# Substitutions in a minibinder against an HxlR family transcriptional regulator

Target, an HxlR family transcriptional regulator: METTPETDLREDASVEMGLPCAADTLLRKLWGQWKTHVIYVLGERQACRFGVLRRTITGISPKVLTQRLRELEADGLVWREQENTIPPKVTYGLTKTGLAVHAVLKDIEKIEV

Starting minibinder: SEDTEEILEGMRAVKSGNYTKKQIKKFRRLMLKMLEEMEESENVRALRRYIERLFDIVEAGELGGDDDVMILIIALMILRMREAQQ

A model of the two together, with the target as the first chain:
């Protein structure tokens, strides 16, 4: 009865208001340099390797990119998958919530300046 | 509505990166005005807090190109929340 530990009552309120999740939760997860850039690139490429992200996001260091990917994964916006090849292949992509954020970023891109 | 057109103008200015301190202050006031017209909720309270935090950073001239993107995200959330309450 109580729980799915992943169910957040704030997410339910956000769906009612037309948001992908509670505004506080979402904005907290997006707070931090480079996070929206990572989400945008992953949404445009559907999924990609670390090196692709680093080369595409001008100015980001590997240390910062690693940290941002860890934060985004921990917050449920990014998934990480390792393929059992030799050497192992690691791929990053967007979760369902991450794709919802990407859709917002695409709408921003459409604003004519 | 007139508020919708004004918020879109502010969004265009922020997206272009070509805005004055006066324009940013006006945009801040407009976003807060639109929130005041909405039914109070956890989302409205959160958006108000983040607007204040982000605009304080932008108006102080502190580093953060991502701040403009965050402002645009919040503006879109406000527009969508307003439409949902209609």
């Amino acid at each position: 009865m109580e729980t799915t530990p992943e169910t957040d009552l704030r997410e339910d309120a956000s769906v009612e208001m037309g948001l992908p999740c509670a505004a506080d939760t979402l904005l907290r997860k997006l707070w931090g340099q480079w996070k929206t850039h990572v989400i945008y690139v992953l949404g445009e490429r559907q999924a990609c390797r670390f090196g692709v992200l680093r080369r595409t996001i001008t100015g980001i260091s590997p240390k910062v990119l690693t940290q941002r990917l860890r934060e985004l994964e921990a917050d449920g916006l990014v998934w990480r998958e390792q393929e059992n090849t030799i050497p192992p292949k690691v791929t990053y992509g967007l979760t369902k919530t991450g794709l919802a954020v990407h859709a917002v970023l695409k709408d921003i891109e459409k604003i004519e300046v | 509505s007139e508020d919708t057109e004004e918020i879109l103008e502010g969004m265009r200015a922020v997206k272009s990166g070509n805005y004055t301190k006066k324009q940013i202050k006006k945009f801040r006031r407009l976003m807060l005005k639109m929130l005041e017209e909405m039914e109070e909720s956890e989302n409205v309270r959160a958006l108000r807090r983040y607007i204040e935090r982000l605009f304080d950073i932008v108006e102080a001239g502190e580093l953060g190109g991502d701040d403009d993107v965050m402002i645009l995200i919040i503006a879109l959330m406000i527009l969508r929340m307003r439409e949902a309450q209609q």

Every structure and effect described here is a computed prediction, not a measurement.

1. R53E/L54Y lowers predicted affinity relative to the starting design, the initial baseline. Both positions lie on binder helix 3 and originally touch target Trp31. Tyr54 still does, but Glu53 has no stable contact and binder Ile57 also loses the ring. Poorer coverage of Trp31 may be the cause, although neither substitution can be blamed alone.

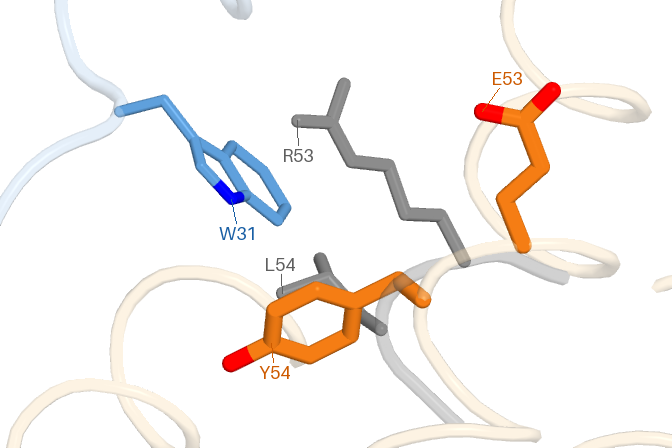
R53E/L54Y beside target Trp31, with old side chains in gray, new ones in orange and the target in blue. Here and below, any dashes link polar atoms that lie close in one sampled model; the text counts only contacts that most of the models share.

2. M77D scores far below the baseline. Met77, on binder helix 4, nestles among target Leu19, Leu26 and Leu27, whereas the variant cannot be placed reliably on the target. A short, charged aspartate is probably costly to strip of water and bury among leucines.

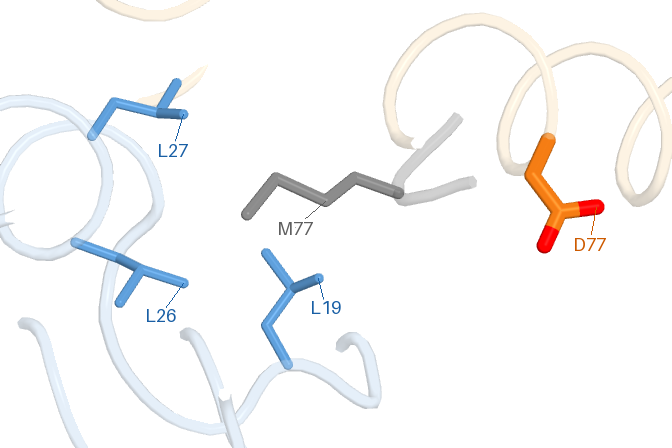
M77D laid onto the earlier design's pose, with target Leu19, Leu26 and Leu27.

3. With K15Y/L72W, predicted binding is greatly reduced. Lys15, on binder helix 1, hydrogen bonds to the backbone of target Ile108, Glu109 and Ile111, while Leu72, on helix 4, rests against target Ile108. The variant has no dependable pose, so lost hydrogen bonds and crowding by the aromatic rings both remain possible explanations.

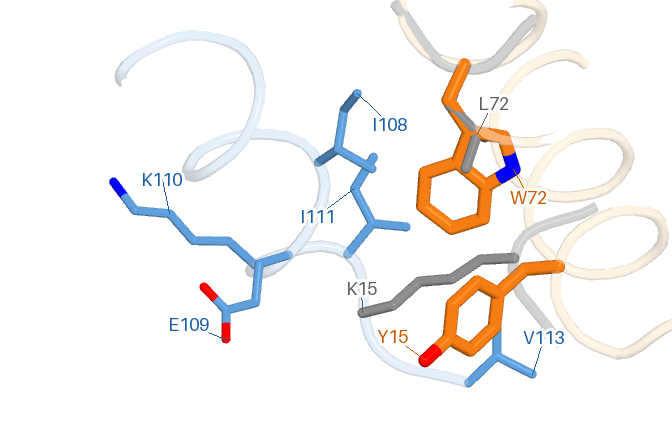
K15Y/L72W with target Ile108, Glu109, Ile111 and Val113.

4. K15E is computed to be strongly unfavorable, and again the binder's placement is uncertain. The original lysine sits at the C-terminal end of a target helix, where exposed backbone carbonyls generally suit a positive hydrogen bond donor. Glutamate cannot donate those bonds and is probably repelled by target Glu109.

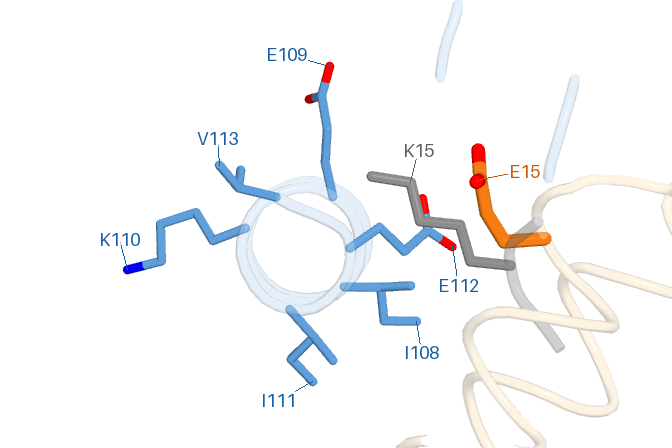
K15E with the target segment from Ile108 to Val113.

5. I24L leaves predicted binding essentially unchanged and is not adopted. Neither side chain at this position on binder helix 2 makes a persistent contact with the target, which fits the neutral result of a conservative exchange.

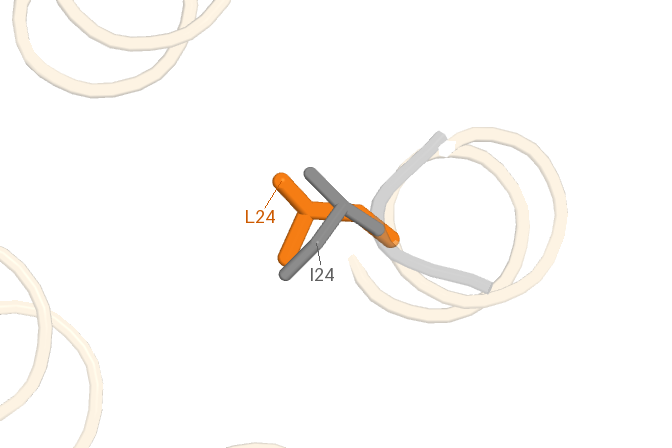
I24L, with no target residue near enough to be drawn.

6. N43A/M81L is expected to reduce affinity. Asn43, on binder helix 3, hydrogen bonds to the backbone of target Ala23, whereas alanine only grazes target Glu11, Asp12 and Ala13. Position 81, on helix 4, trades target Met17 for Glu11. Binder Leu47 also loses Ala23, and Met77 loses Leu19. The asparagine may hold this edge of the interface in register, but its effect is not isolated.

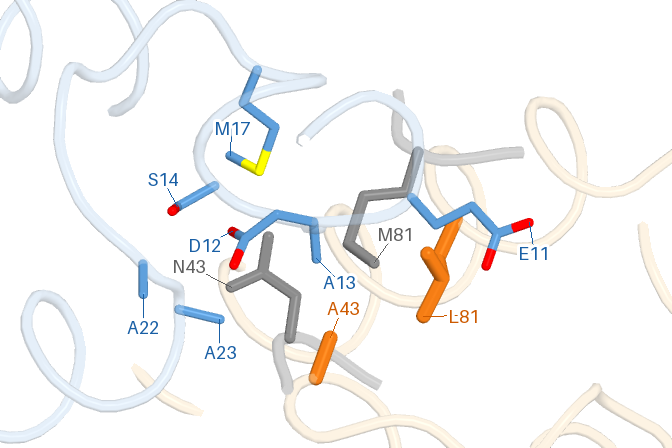
N43A/M81L with target Glu11, Asp12, Ala13, Met17 and Ala23.

7. R49S scores about level with the baseline, which stays as it is. Arg49, on binder helix 3, forms a salt bridge with target Asp24, and serine makes no lasting contact in its place. The ion pair apparently contributes little, as is common when water competes for the charges.

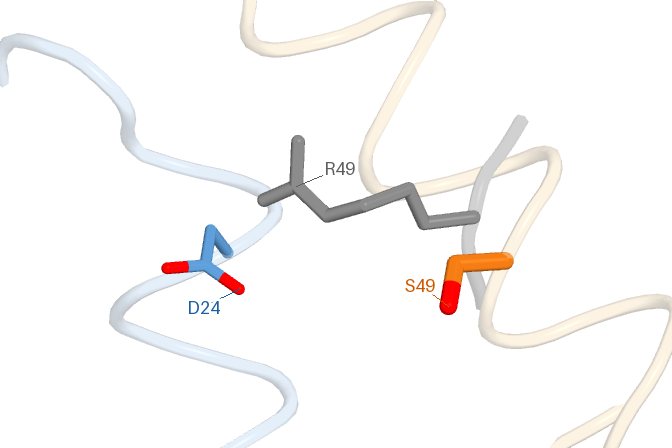
R49S with target Asp24.

8. L76Y gives higher predicted affinity and becomes the baseline. Leu76, on binder helix 4, touches only target Ile108. Tyrosine keeps that contact, extends to Val104 and Asp107, and hydrogen bonds to Asp107. Elsewhere, binder Arg12 gains a hydrogen bond to the backbone of target Glu112, while Arg80 loses its salt bridge to Asp107. A ring tipped with a hydroxyl seems well suited to a hydrophobic patch bordered by an acid.

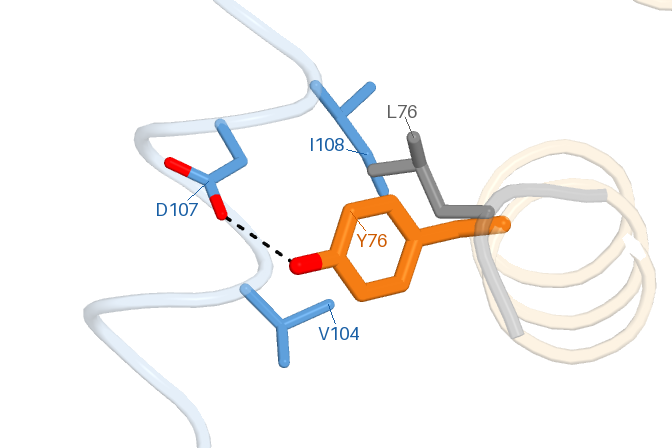
L76Y with target Val104, Asp107 and Ile108.

9. M11V reduces predicted binding against the new baseline. Both side chains, on binder helix 1, touch target Ile111, but the hydrogen bond from binder Arg12 to the Glu112 backbone disappears. The shorter, branched valine may fit less snugly or shift the helix, though the contacts do not settle this.

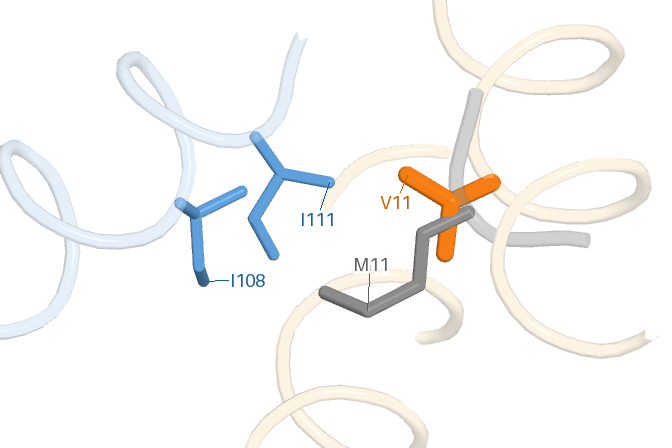
M11V with target Ile108 and Ile111.

10. For N43L/Q85F, predicted affinity is much lower. Leucine cannot make the asparagine's hydrogen bond and only brushes target Ala23. Binder Leu47 loses Ala23, and Ile74 loses target Leu27. Position 85, on helix 4, has no stable target contact before or after. Together with trial 6, this suggests that Asn43 is an anchor, although both trials include a second substitution.

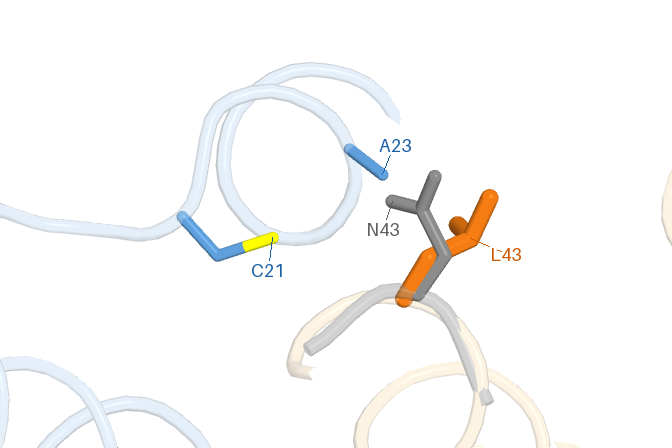
N43L with target Cys21 and Ala23, the old binder laid onto the new pose.

11. L47M scores below the baseline. This position on binder helix 3 touches target Ala23 with either side chain, and binder Met77 even gains a contact with that alanine. The contacts do not explain the decline.

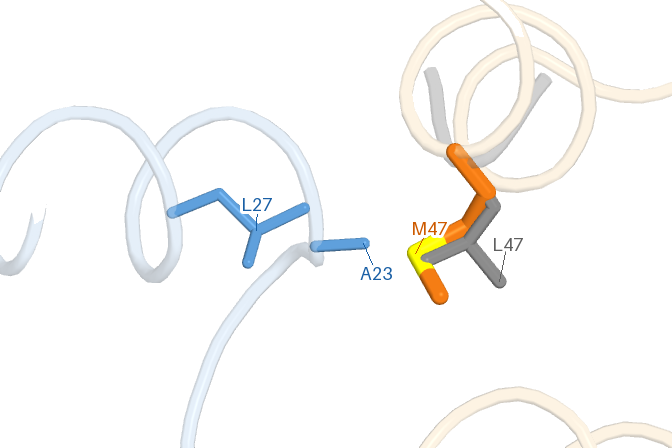
L47M with target Ala23 and Leu27.

12. A46K is expected to reduce affinity sharply. Ala46, on binder helix 3, lies against target Asp24, and lysine touches the same acid without forming a salt bridge. Binder Asn43 loses its close fit against target Ala23, Arg49 its ion pair with Asp24, and Arg53 its contact with Trp31. Since that ion pair is dispensable in trial 7, crowding by the long side chain is the likelier cause.

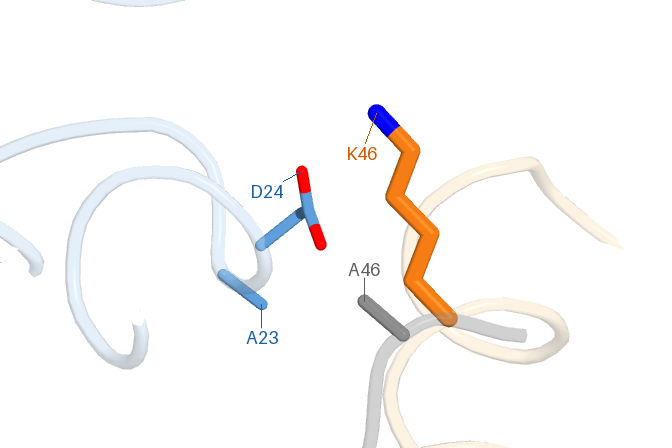
A46K with target Ala23 and Asp24.

13. S16D/L54A makes no appreciable difference to predicted binding and is not carried forward. Position 16, on binder helix 1, gives up a marginal contact with target Val113, and Ala54 still reaches target Trp31. The full bulk of leucine therefore seems unnecessary at position 54.

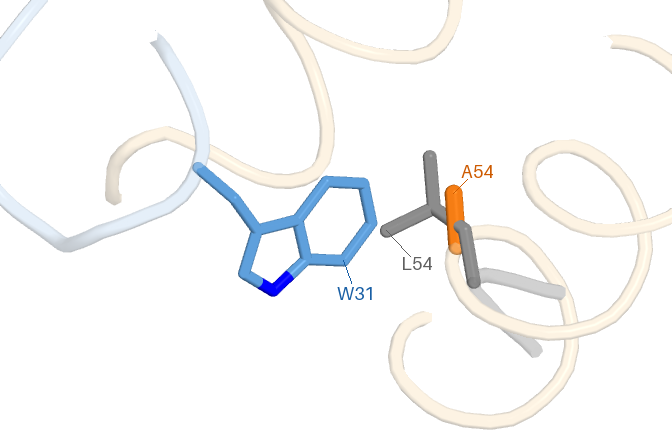
L54A with target Trp31.

14. K15R/I57M is computed to be roughly neutral, so the baseline stands. Arginine retains hydrogen bonds to the backbone of target Glu109 and Ile111, though not Ile108. Met57, on binder helix 3, stays against target Trp31, while binder Asp66 loses its contacts with Gln33 and His37. Set beside trials 3 and 4, this suggests that position 15 needs a positive donor, which need not be lysine.

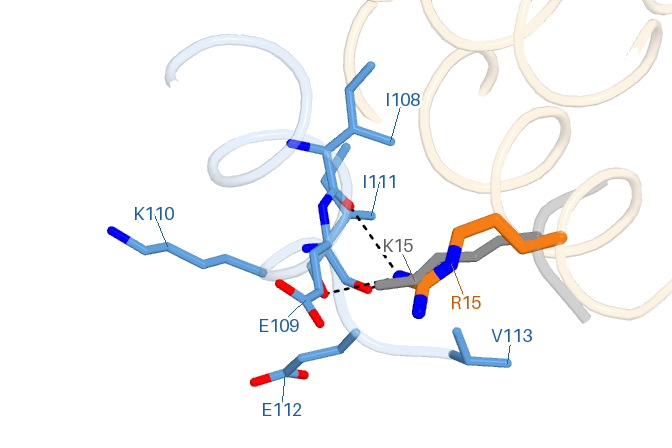
K15R with the target segment from Ile108 to Val113.

15. I73Q greatly lowers predicted affinity. In the baseline, Ile73 on binder helix 4 sits against target Leu105. Glutamine touches Ile108 instead, and binder Lys15 loses its hydrogen bond to that residue's backbone. A polar amide probably finds no adequate partner in these hydrophobic surroundings.

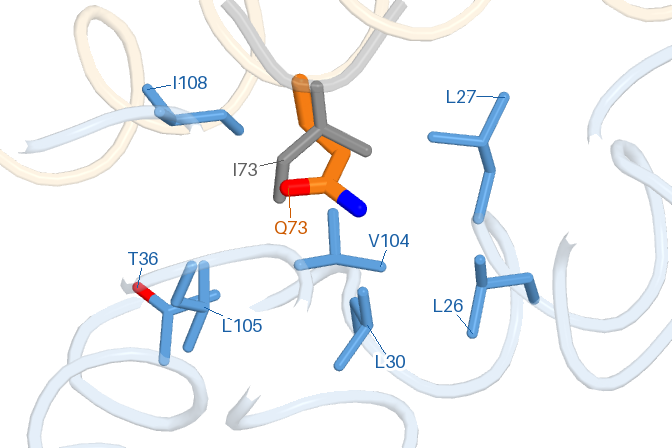
I73Q with target Leu26, Leu27, Leu30, Val104, Leu105 and Ile108.

16. R12K/Y50W improves predicted binding, and both substitutions join the baseline. Tyr50, on binder helix 3, contacts target Leu27 and Trp31 and hydrogen bonds to the Arg28 backbone. Tryptophan lies against Leu27, Arg28 and Trp31 and hydrogen bonds to Asp24 instead. Binder Lys12 still touches target Glu112 but lacks the arginine's backbone hydrogen bond, and Arg53 leaves Trp31. The broader indole ring is a plausible source of the gain, but neither substitution is tested alone.

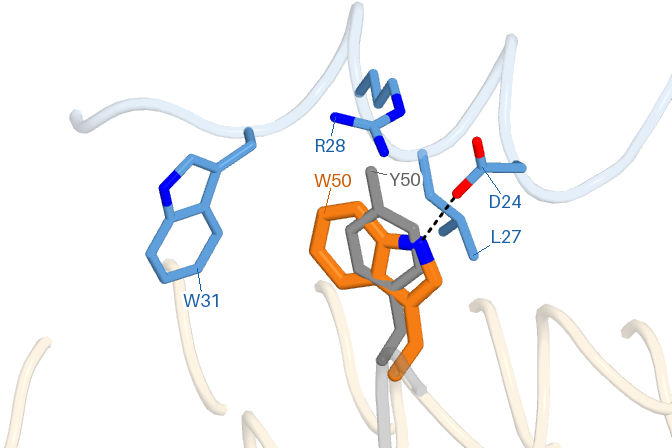
Y50W with target Asp24, Leu27, Arg28 and Trp31.

17. M70R scores far below this baseline. Met70, on binder helix 4, fits against target Leu27, Leu30 and Trp31. Arginine keeps only Trp31, and binder Arg80 also loses target Met17. As with M77D, the likely problem is a charge placed among the target's leucines.

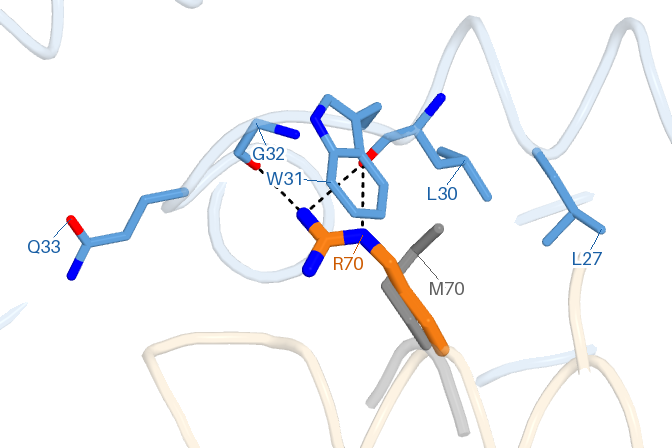
M70R with target Leu27, Leu30, Trp31, Gly32 and Gln33.

18. With L54I/V69S, predicted affinity is about the same, and the pair is not kept. Binder Ile54 maintains the contact with target Trp31, and Ser69, on helix 4, touches target Thr36 as valine does. Binder Lys12 loses Glu112 at no evident cost. Serine may be tolerated because the threonine it faces is itself partly polar.

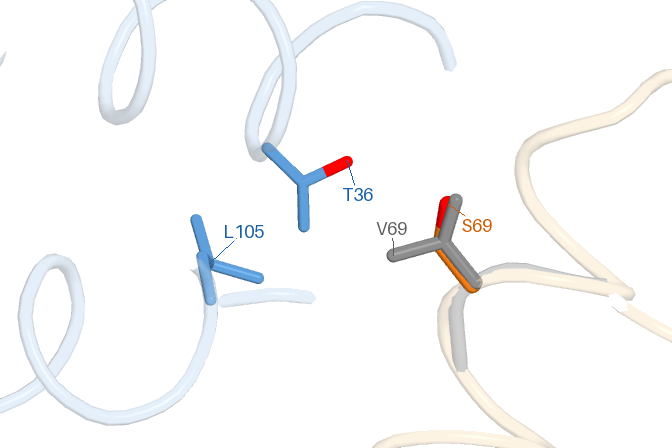
V69S with target Thr36 and Leu105.

The best design overall comes from trial 16. It carries R12K/Y50W/L76Y and has higher predicted affinity than the starting design, with a confidently modelled interface.

Final sequence: SEDTEEILEGMKAVKSGNYTKKQIKKFRRLMLKMLEEMEESENVRALRRWIERLFDIVEAGELGGDDDVMILIIAYMILRMREAQQ

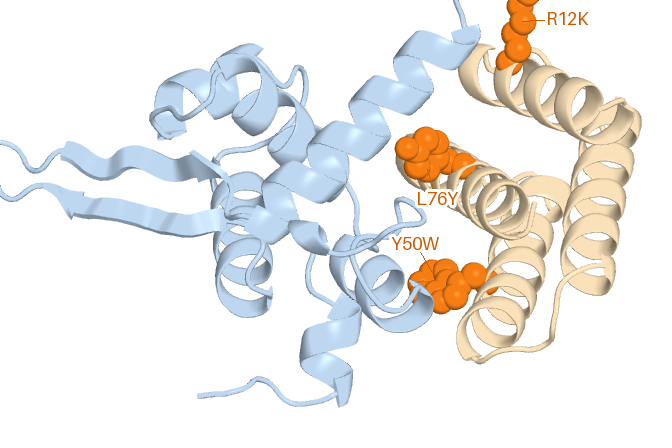
The whole final complex, with the target in pale blue, the binder in pale orange and the side chains of R12K/Y50W/L76Y as orange spheres.

For this target, the predictions favor a hydrophobic face on binder helix 4, with Met70, Ile73 and Met77 meeting target Leu19, Leu26, Leu27, Leu30 and Leu105. Beside that core they favor aromatic residues that can also donate a hydrogen bond to an acid: Tyr76 at target Asp107 and, on the evidence of a paired substitution, Trp50 at target Asp24. Position 15 appears to need lysine or arginine near the end of the target helix, although in the final model Lys15 shows only a contact with Glu109. Around target Ala23 and Asp24, the preferred binder residues are a small Ala46, Leu47 and probably a hydrogen-bonding Asn43, while Met11 suits target Ile111 better than valine does.

The predictions disfavor charged or polar side chains at binder positions 70, 73 and 77, an acid at 15 and a long side chain at 46, as well as both variants that remove Asn43. They leave more freedom at positions 16, 24, 49, 57 and 69, and at 54 for small or aliphatic residues.